# Side-chain swaps in a minibinder for a xylose isomerase-like TIM barrel protein

The target is a xylose isomerase-like TIM barrel domain-containing protein from Spirochaetota.

Target sequence: MSLGLDLCIENIEVELVDPVVRFVRLVDRPNFWMNFDTGHAFLASRYFHFDFLESLRTSLPVLGHVHLNDNTGVFEELRITDRPRYDHLSMGYRRTFGRGDIHIPPFWGAIPFAEVFGLLKDYRGLFVCEYAAQDFIPFNRSVQEKVRSAVTAARNG

Starting binder: RRKVIIKFGDVVKYLQKKQKEKGIDIEISDDGDEMEELNKIIEENIKFSIKVFREFIDEVTKKEES

In silico complex, binder last:
């Protein structure tokens, strides 16, 4: 039995979402979809001044994967202006100041996940809790349960 | 189904390499807005970029099916 393979292209925090959506649409291949990373899109929306929820809405026709993680919405400009210095910042430092892509659990930061799951009510692909789970072991089960409940609630509403 | 995640920036770098191999050289400015320059690269060569990337996808998915 042969295995299928899908490629998913992921937005990052230094990218506009809409060009990624347009690229996936234009490539138009059955095994090529978008992975929407909530943390990346939220940061990018604050830095490039676009509507975060609208960017998710426009991605829906090409969406094949969702990475769930959270942050404060405060972009770390060193990511662009001094990448080597940014790369040397520890995750503990970044989380202490709440700056950049800190990969904390969904619901723990500023992303409006109730609205996110509302927009995704008809999405039937995978949700992956793509936060730094090794740093949050006592909480991982409860985070997954809350995500599952939120997805179910959105589908029923 | 197995999912492989790739980053848009990596796709653009791959496309730049392929464009250069064909004698198409698009310079990226160091003016600080890399996303506008990346979007220009894709838009200026959209047909070539789509063709190259479709071939890449087909090759990757064919390899995994065997």

All structures and outcomes here are computer predictions, not measurements.

## Val11 to Asn

Would swapping Val11 to Asn, in the binder's first helix, tighten its predicted hold? No, it loosens it. Neither version docks convincingly, so contacts cannot explain why. The starting design stays.

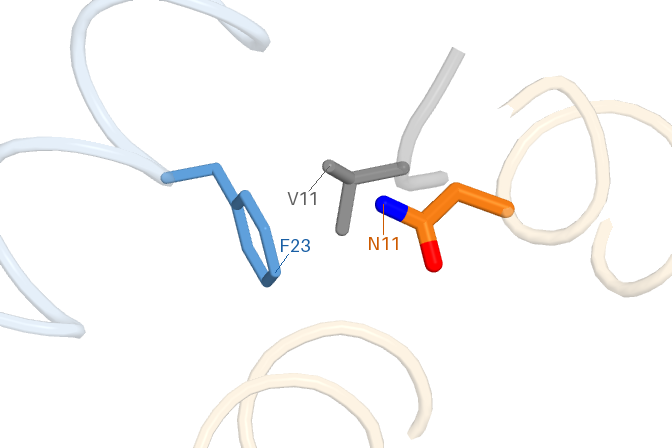
Val11 to Asn near target Phe23, with the old binder overlaid on the new pose: old side chain gray, new orange, target blue. The close-ups each come from a single predicted structure, whose polar contacts are dashed; only those that persist from model to model count as bonds in the text.

## Glu43 to Trp

Does Glu43 to Trp, in the second helix, enhance predicted affinity? Yes, and the swap is kept. The binder now settles into a credible pose, with Trp43 against the target's Pro19, Arg22, Phe23 and Leu26. A broad ring probably suits this largely greasy helix face better than a charge does.

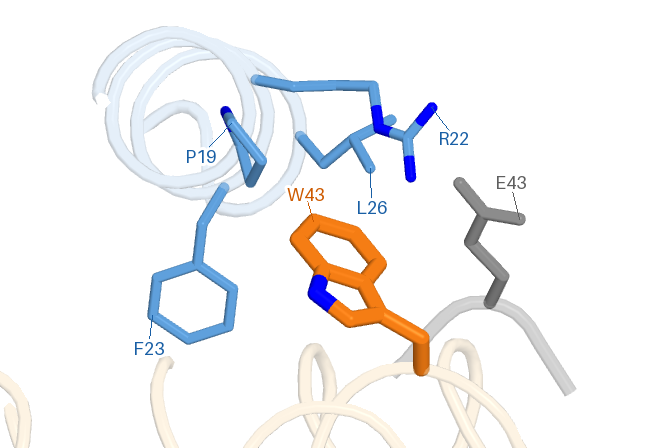
Glu43 to Trp beside target Pro19, Arg22, Phe23 and Leu26.

## Trp43 to Leu and Ile57 to Glu

Do Trp43 to Leu and Ile57 to Glu make a better predicted binder? No, a far poorer one, with no reliable pose. One swap shrinks the new ring. The other puts a charge where the third helix met the target's Leu7, Arg29 and Phe32. Either could be responsible.

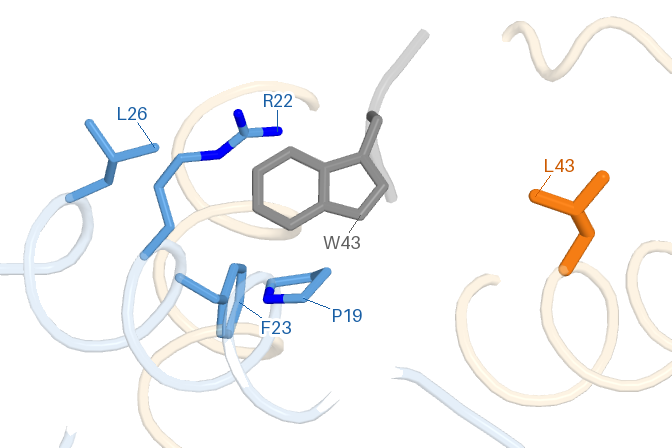
Trp43 to Leu overlaid on the earlier pose, with target Pro19, Arg22, Phe23 and Leu26.

## Glu64 to His

Would Glu64 to His, late in the third helix, firm up the modelled grip? Yes, and it carries forward. Glu touched only the target's Leu5, while His also reaches Gly4, perhaps because its flat ring lies well against the chain. Binder Phe8 also picks up target Ile12.

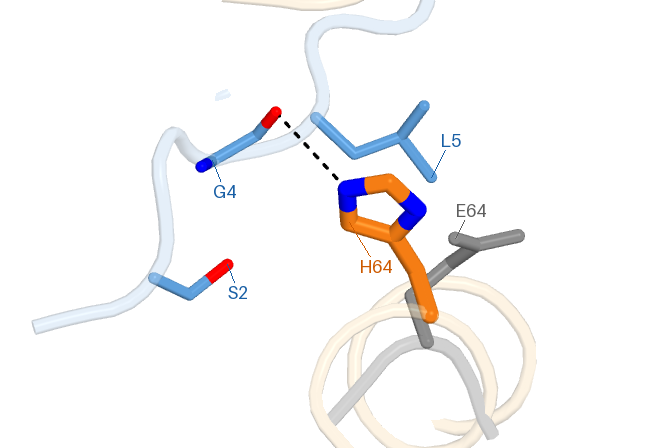
Glu64 to His near target Ser2, Gly4 and Leu5.

## Arg54 to Tyr

Does Arg54 to Tyr raise predicted affinity over the best design so far? No, it falls sharply and the pose becomes uncertain. From the third helix, Arg54 hydrogen-bonds to the backbone of target Leu26 and Val27 and rests against Val27 and Arg29. Those bonds, which Tyr may be unable to reproduce, seem to outweigh the nearby positive charge of Arg29.

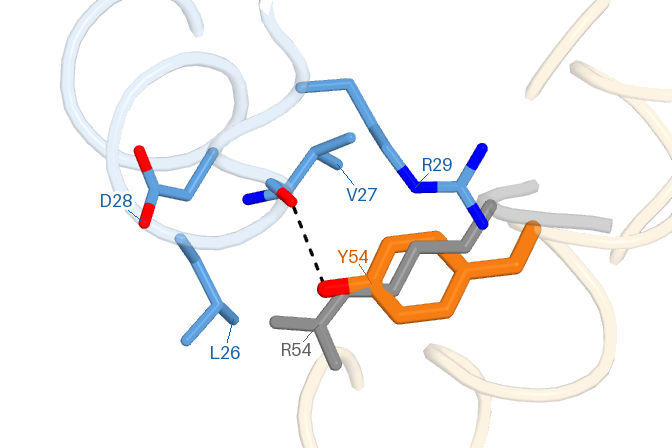
Arg54 to Tyr beside target Leu26, Val27, Asp28 and Arg29.

## Lys3 to Asn

Is the binder predicted to be better with Lys3 to Asn in its strand? No, it is on par, so Lys stays. Asn keeps contact with target His65 but drops a salt bridge to Asp6 and a hydrogen bond to Gly64's backbone. Binder Arg1 and Arg2 also lose contacts with target Leu5. Apparently these links are dispensable.

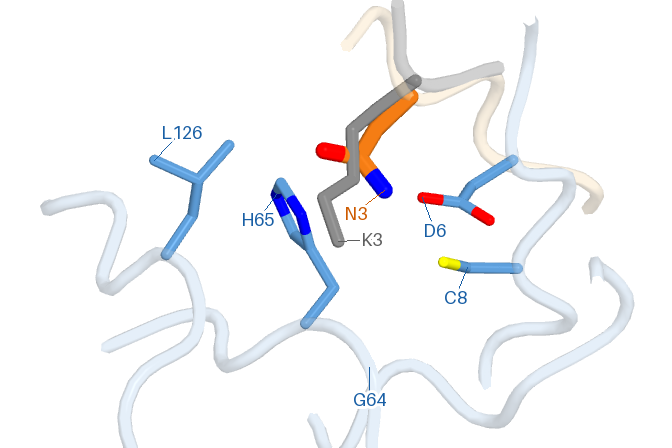
Lys3 to Asn among target Asp6, Gly64, His65 and Leu126.

## Glu34 to Asp

Would Glu34 to Asp, in the second helix, strengthen the computed hold? No, it is about as firm, and Glu stays. The shorter acid preserves the salt bridge to target Arg79 and adds a touch on Val14, so either length seems to serve.

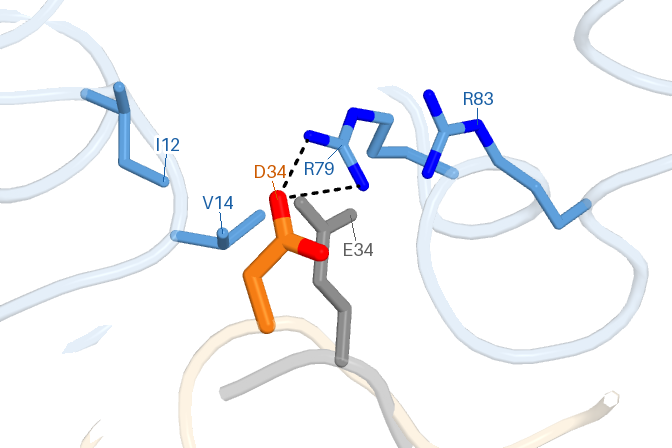
Glu34 to Asp near target Ile12, Val14, Arg79 and Arg83.

## Ile42 to Leu

Does Ile42 to Leu, in the same helix, enhance expected affinity? No, it is comparable, and Ile stays. Both greasy side chains lean on target Phe23. A salt bridge from binder Lys7 to target Glu10 disappears at no evident cost.

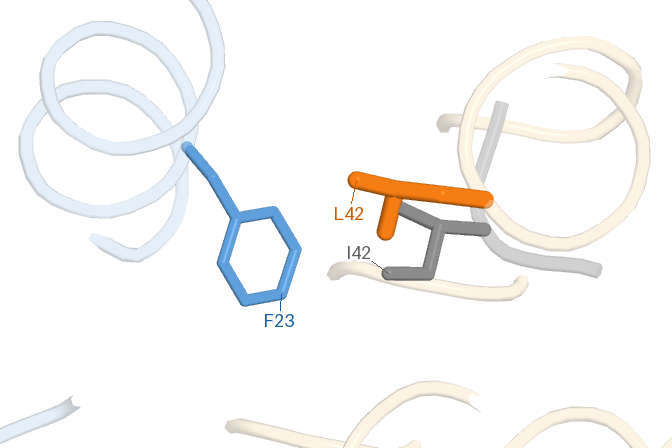
Ile42 to Leu against target Phe23.

## Asp58 to Tyr

Does Asp58 to Tyr, in the third helix, give a better predicted binder? No, the two are level, and Asp stays. Asp forms a salt bridge with target Arg29, whereas Tyr finds no lasting partner. That charge pair seems to add little.

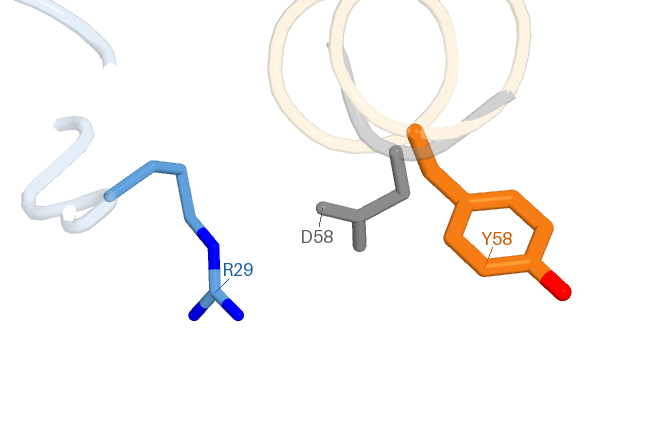
Asp58 to Tyr near target Arg29.

## Phe8 to Gly and Ile50 to Met

Would Phe8 to Gly with Ile50 to Met hold on more firmly in the model? No, far less firmly, with no dependable pose. Phe8, in the first helix, covered target Ile9, Ile12 and Glu15, while Ile50, in the third, met Leu26. Gly removes a whole ring and tends to destabilize helices, but this trial cannot separate the two swaps.

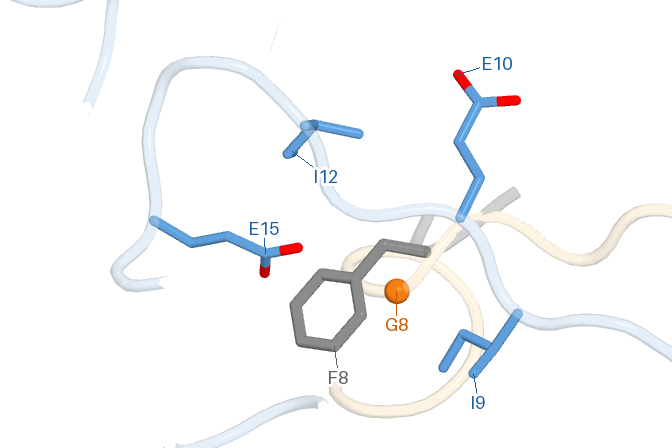
Phe8 to Gly beside target Ile9, Glu10, Ile12 and Glu15.

## Lys3 to Ile

Does Lys3 to Ile enhance predicted affinity? Yes, and it joins the best design so far. Like Asn, Ile gives up the bonds to target Asp6 and Gly64 and keeps His65, but it also reaches Leu126. That greasy contact and Ile's preference for strands may explain the gain, which comes despite binder Arg1 and Lys7 losing some contacts.

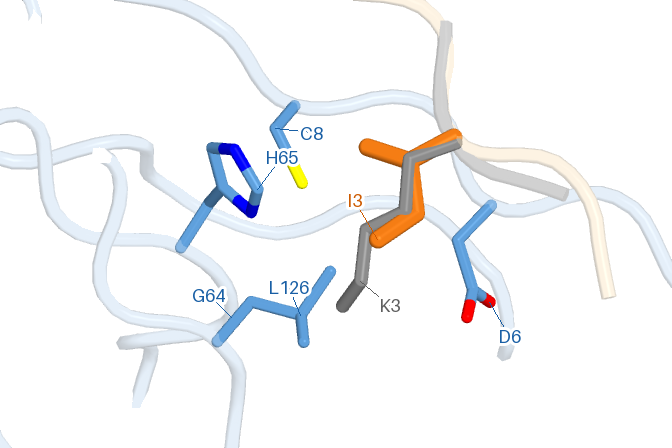
Lys3 to Ile among target Asp6, Gly64, His65 and Leu126.

## Phe8 to Trp and Leu38 to Phe

Do Phe8 to Trp and Leu38 to Phe make a better predicted binder? Yes, and both are kept. Phe8 was touching target Ile9 and Glu15. Trp spreads onto Ile12, Pro19, Val20 and Phe23 as well, retaining the backbone bond to Glu10. In the second helix, Phe38 reaches target Ile12, where Leu had no stable contact. Larger rings plausibly fill this hydrophobic patch better, though neither can be credited alone.

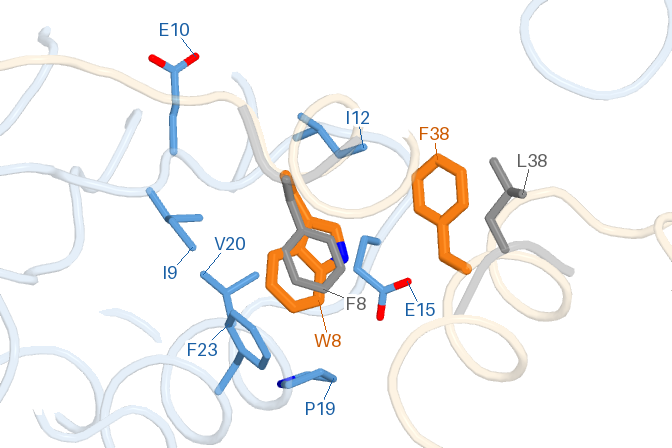
Phe8 to Trp and Leu38 to Phe around target Ile9, Ile12, Glu15, Pro19, Val20 and Phe23.

## Arg1 to Gln and Ile42 to Glu

Would Arg1 to Gln with Ile42 to Glu tighten the predicted grip? No, it weakens greatly. At the binder's tip, Gln trades a salt bridge with target Asp6 for a hydrogen bond. Glu42 abandons target Phe23, and binder Glu34 loses its bridge to target Arg79, although a few greasy contacts appear elsewhere. A charge beside Phe23 is a plausible culprit, but it is not tested alone.

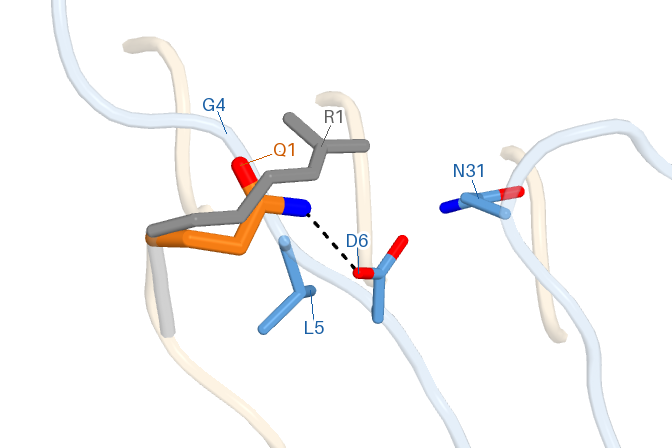
Arg1 to Gln near target Gly4, Leu5, Asp6 and Asn31.

## Ile6 to Leu

Does Ile6 to Leu, in the strand, enhance computed affinity? No, it is comparable, and Ile stays. Both touch target Leu7 and make backbone hydrogen bonds to Cys8 and Glu10, so the strand pairing survives while a few contacts shift elsewhere.

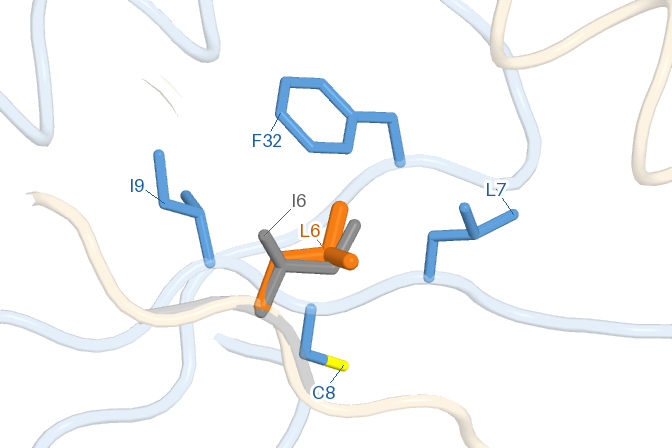
Ile6 to Leu beside target Leu7, Cys8, Ile9 and Phe32.

## Val11 to Gln

Is the Val11 to Gln version a better predicted binder? No, it is much poorer and no longer docks convincingly. Val11 sits against target Ile9 and Phe23. Asn also fared worse here, suggesting that a polar amide is unwelcome between these greasy residues.

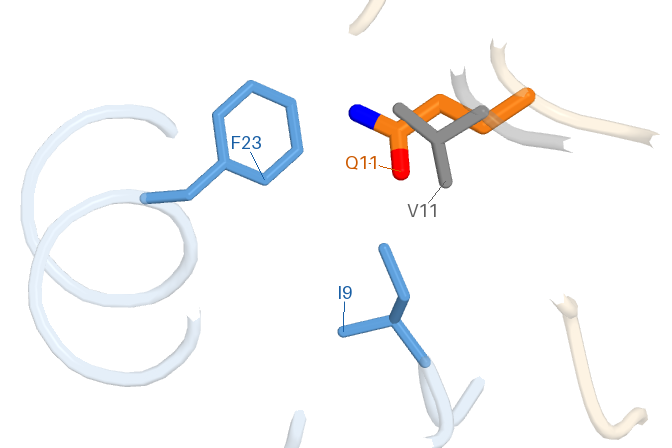
Val11 to Gln near target Ile9 and Phe23.

## Asp33 to Ser

Would Asp33 to Ser, in a binder loop, make the modelled hold firmer? Yes, and it is kept. Neither residue makes lasting contact with the target, so the effect is probably indirect. Binder Trp8 gains a hydrogen bond to target Glu15 and binder Phe38 extends onto Val14 and Glu15, while binder Val11 slips off target Ile9.

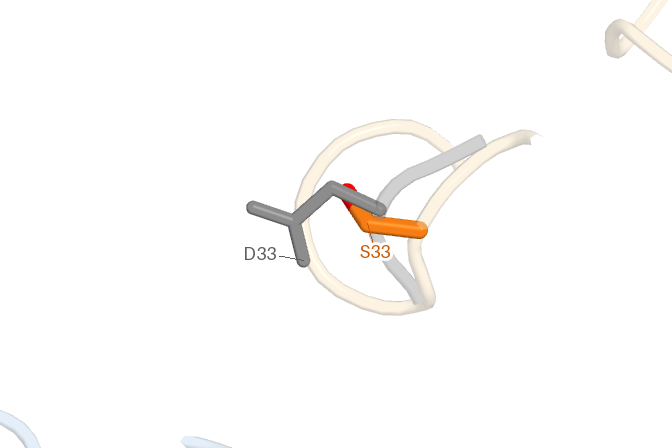
Asp33 to Ser, with no target residue close enough to draw.

## Val4 to Met

Does Val4 to Met, in the strand, raise expected affinity? No, it is similar, and Val stays. Met adds contact with target Leu7, while binder Ile46 loses target Phe23. The backbone bonds to target Asp6 and Cys8 persist, and probably matter more than the side chain.

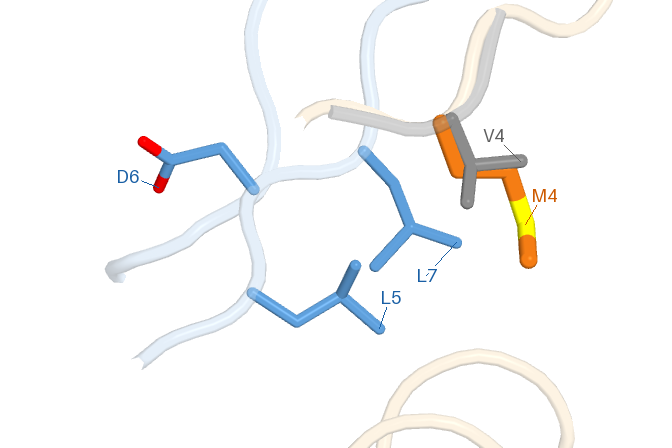
Val4 to Met beside target Leu5, Asp6 and Leu7.

## Ile6 to Leu, with Ser33 in place

Does Ile6 to Leu now give a better predicted binder? No, a poorer one, so Ile stays. In this background, Ile6 touches target Ile9 as well as Leu7, and Leu reaches only Leu7. Among other shifts, binder Phe53 also loses target Ile9, and the bond from binder Trp8 to target Glu15 disappears. A once neutral swap may cost more when the surrounding fit changes.

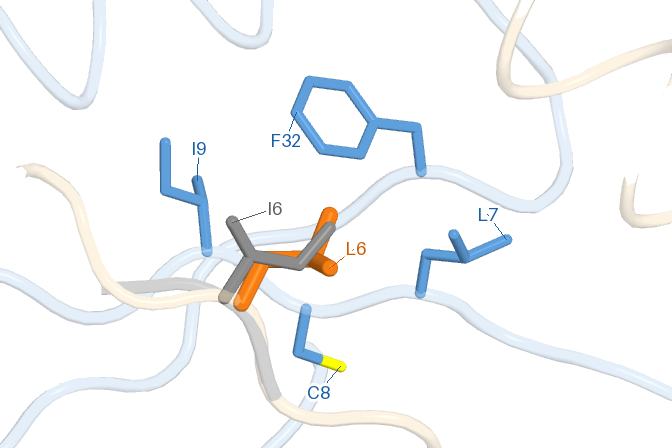
Ile6 to Leu in the Ser33 design, beside target Leu7, Cys8, Ile9 and Phe32.

## What this target wants

The best design overall carries Lys3 to Ile, Phe8 to Trp, Asp33 to Ser, Leu38 to Phe, Glu43 to Trp and Glu64 to His. It is predicted to bind far better than the start, with a confident interface.

Final binder: RRIVIIKWGDVVKYLQKKQKEKGIDIEISDDGSEMEEFNKIIWENIKFSIKVFREFIDEVTKKHES

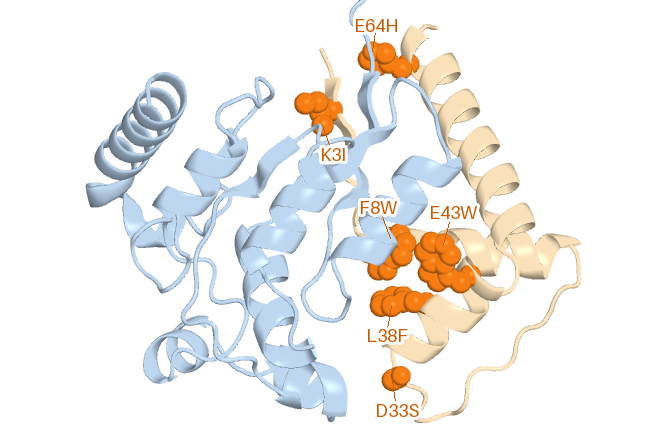
The final complex, with the target pale blue, the binder pale orange and changed side chains as orange spheres.

The predictions favor a binder strand that pairs, backbone to backbone, with the target from Gly4 to Glu10, with Ile at binder positions 3 and 6. They also favor hydrophobic cover for the target's Ile9, Ile12, Pro19, Phe23 and Leu26. The binder supplies it through large rings at 8, 38 and 43, backed by Val11 and Ile or Leu at 42.

Along the binder's third helix, the predictions favor Arg54 bonding to the target's backbone and His64 beside target Leu5. Ser is preferred to Asp at binder loop position 33. The salt bridges from binder positions 3 and 58 appear dispensable, and either acid serves at 34.

The clearest things to avoid are polar amides at binder position 11 and Tyr at 54. Shrinking the rings at 8 or 43, or placing acids at 42 or 57, also looks risky, though each of those is tested only alongside another swap.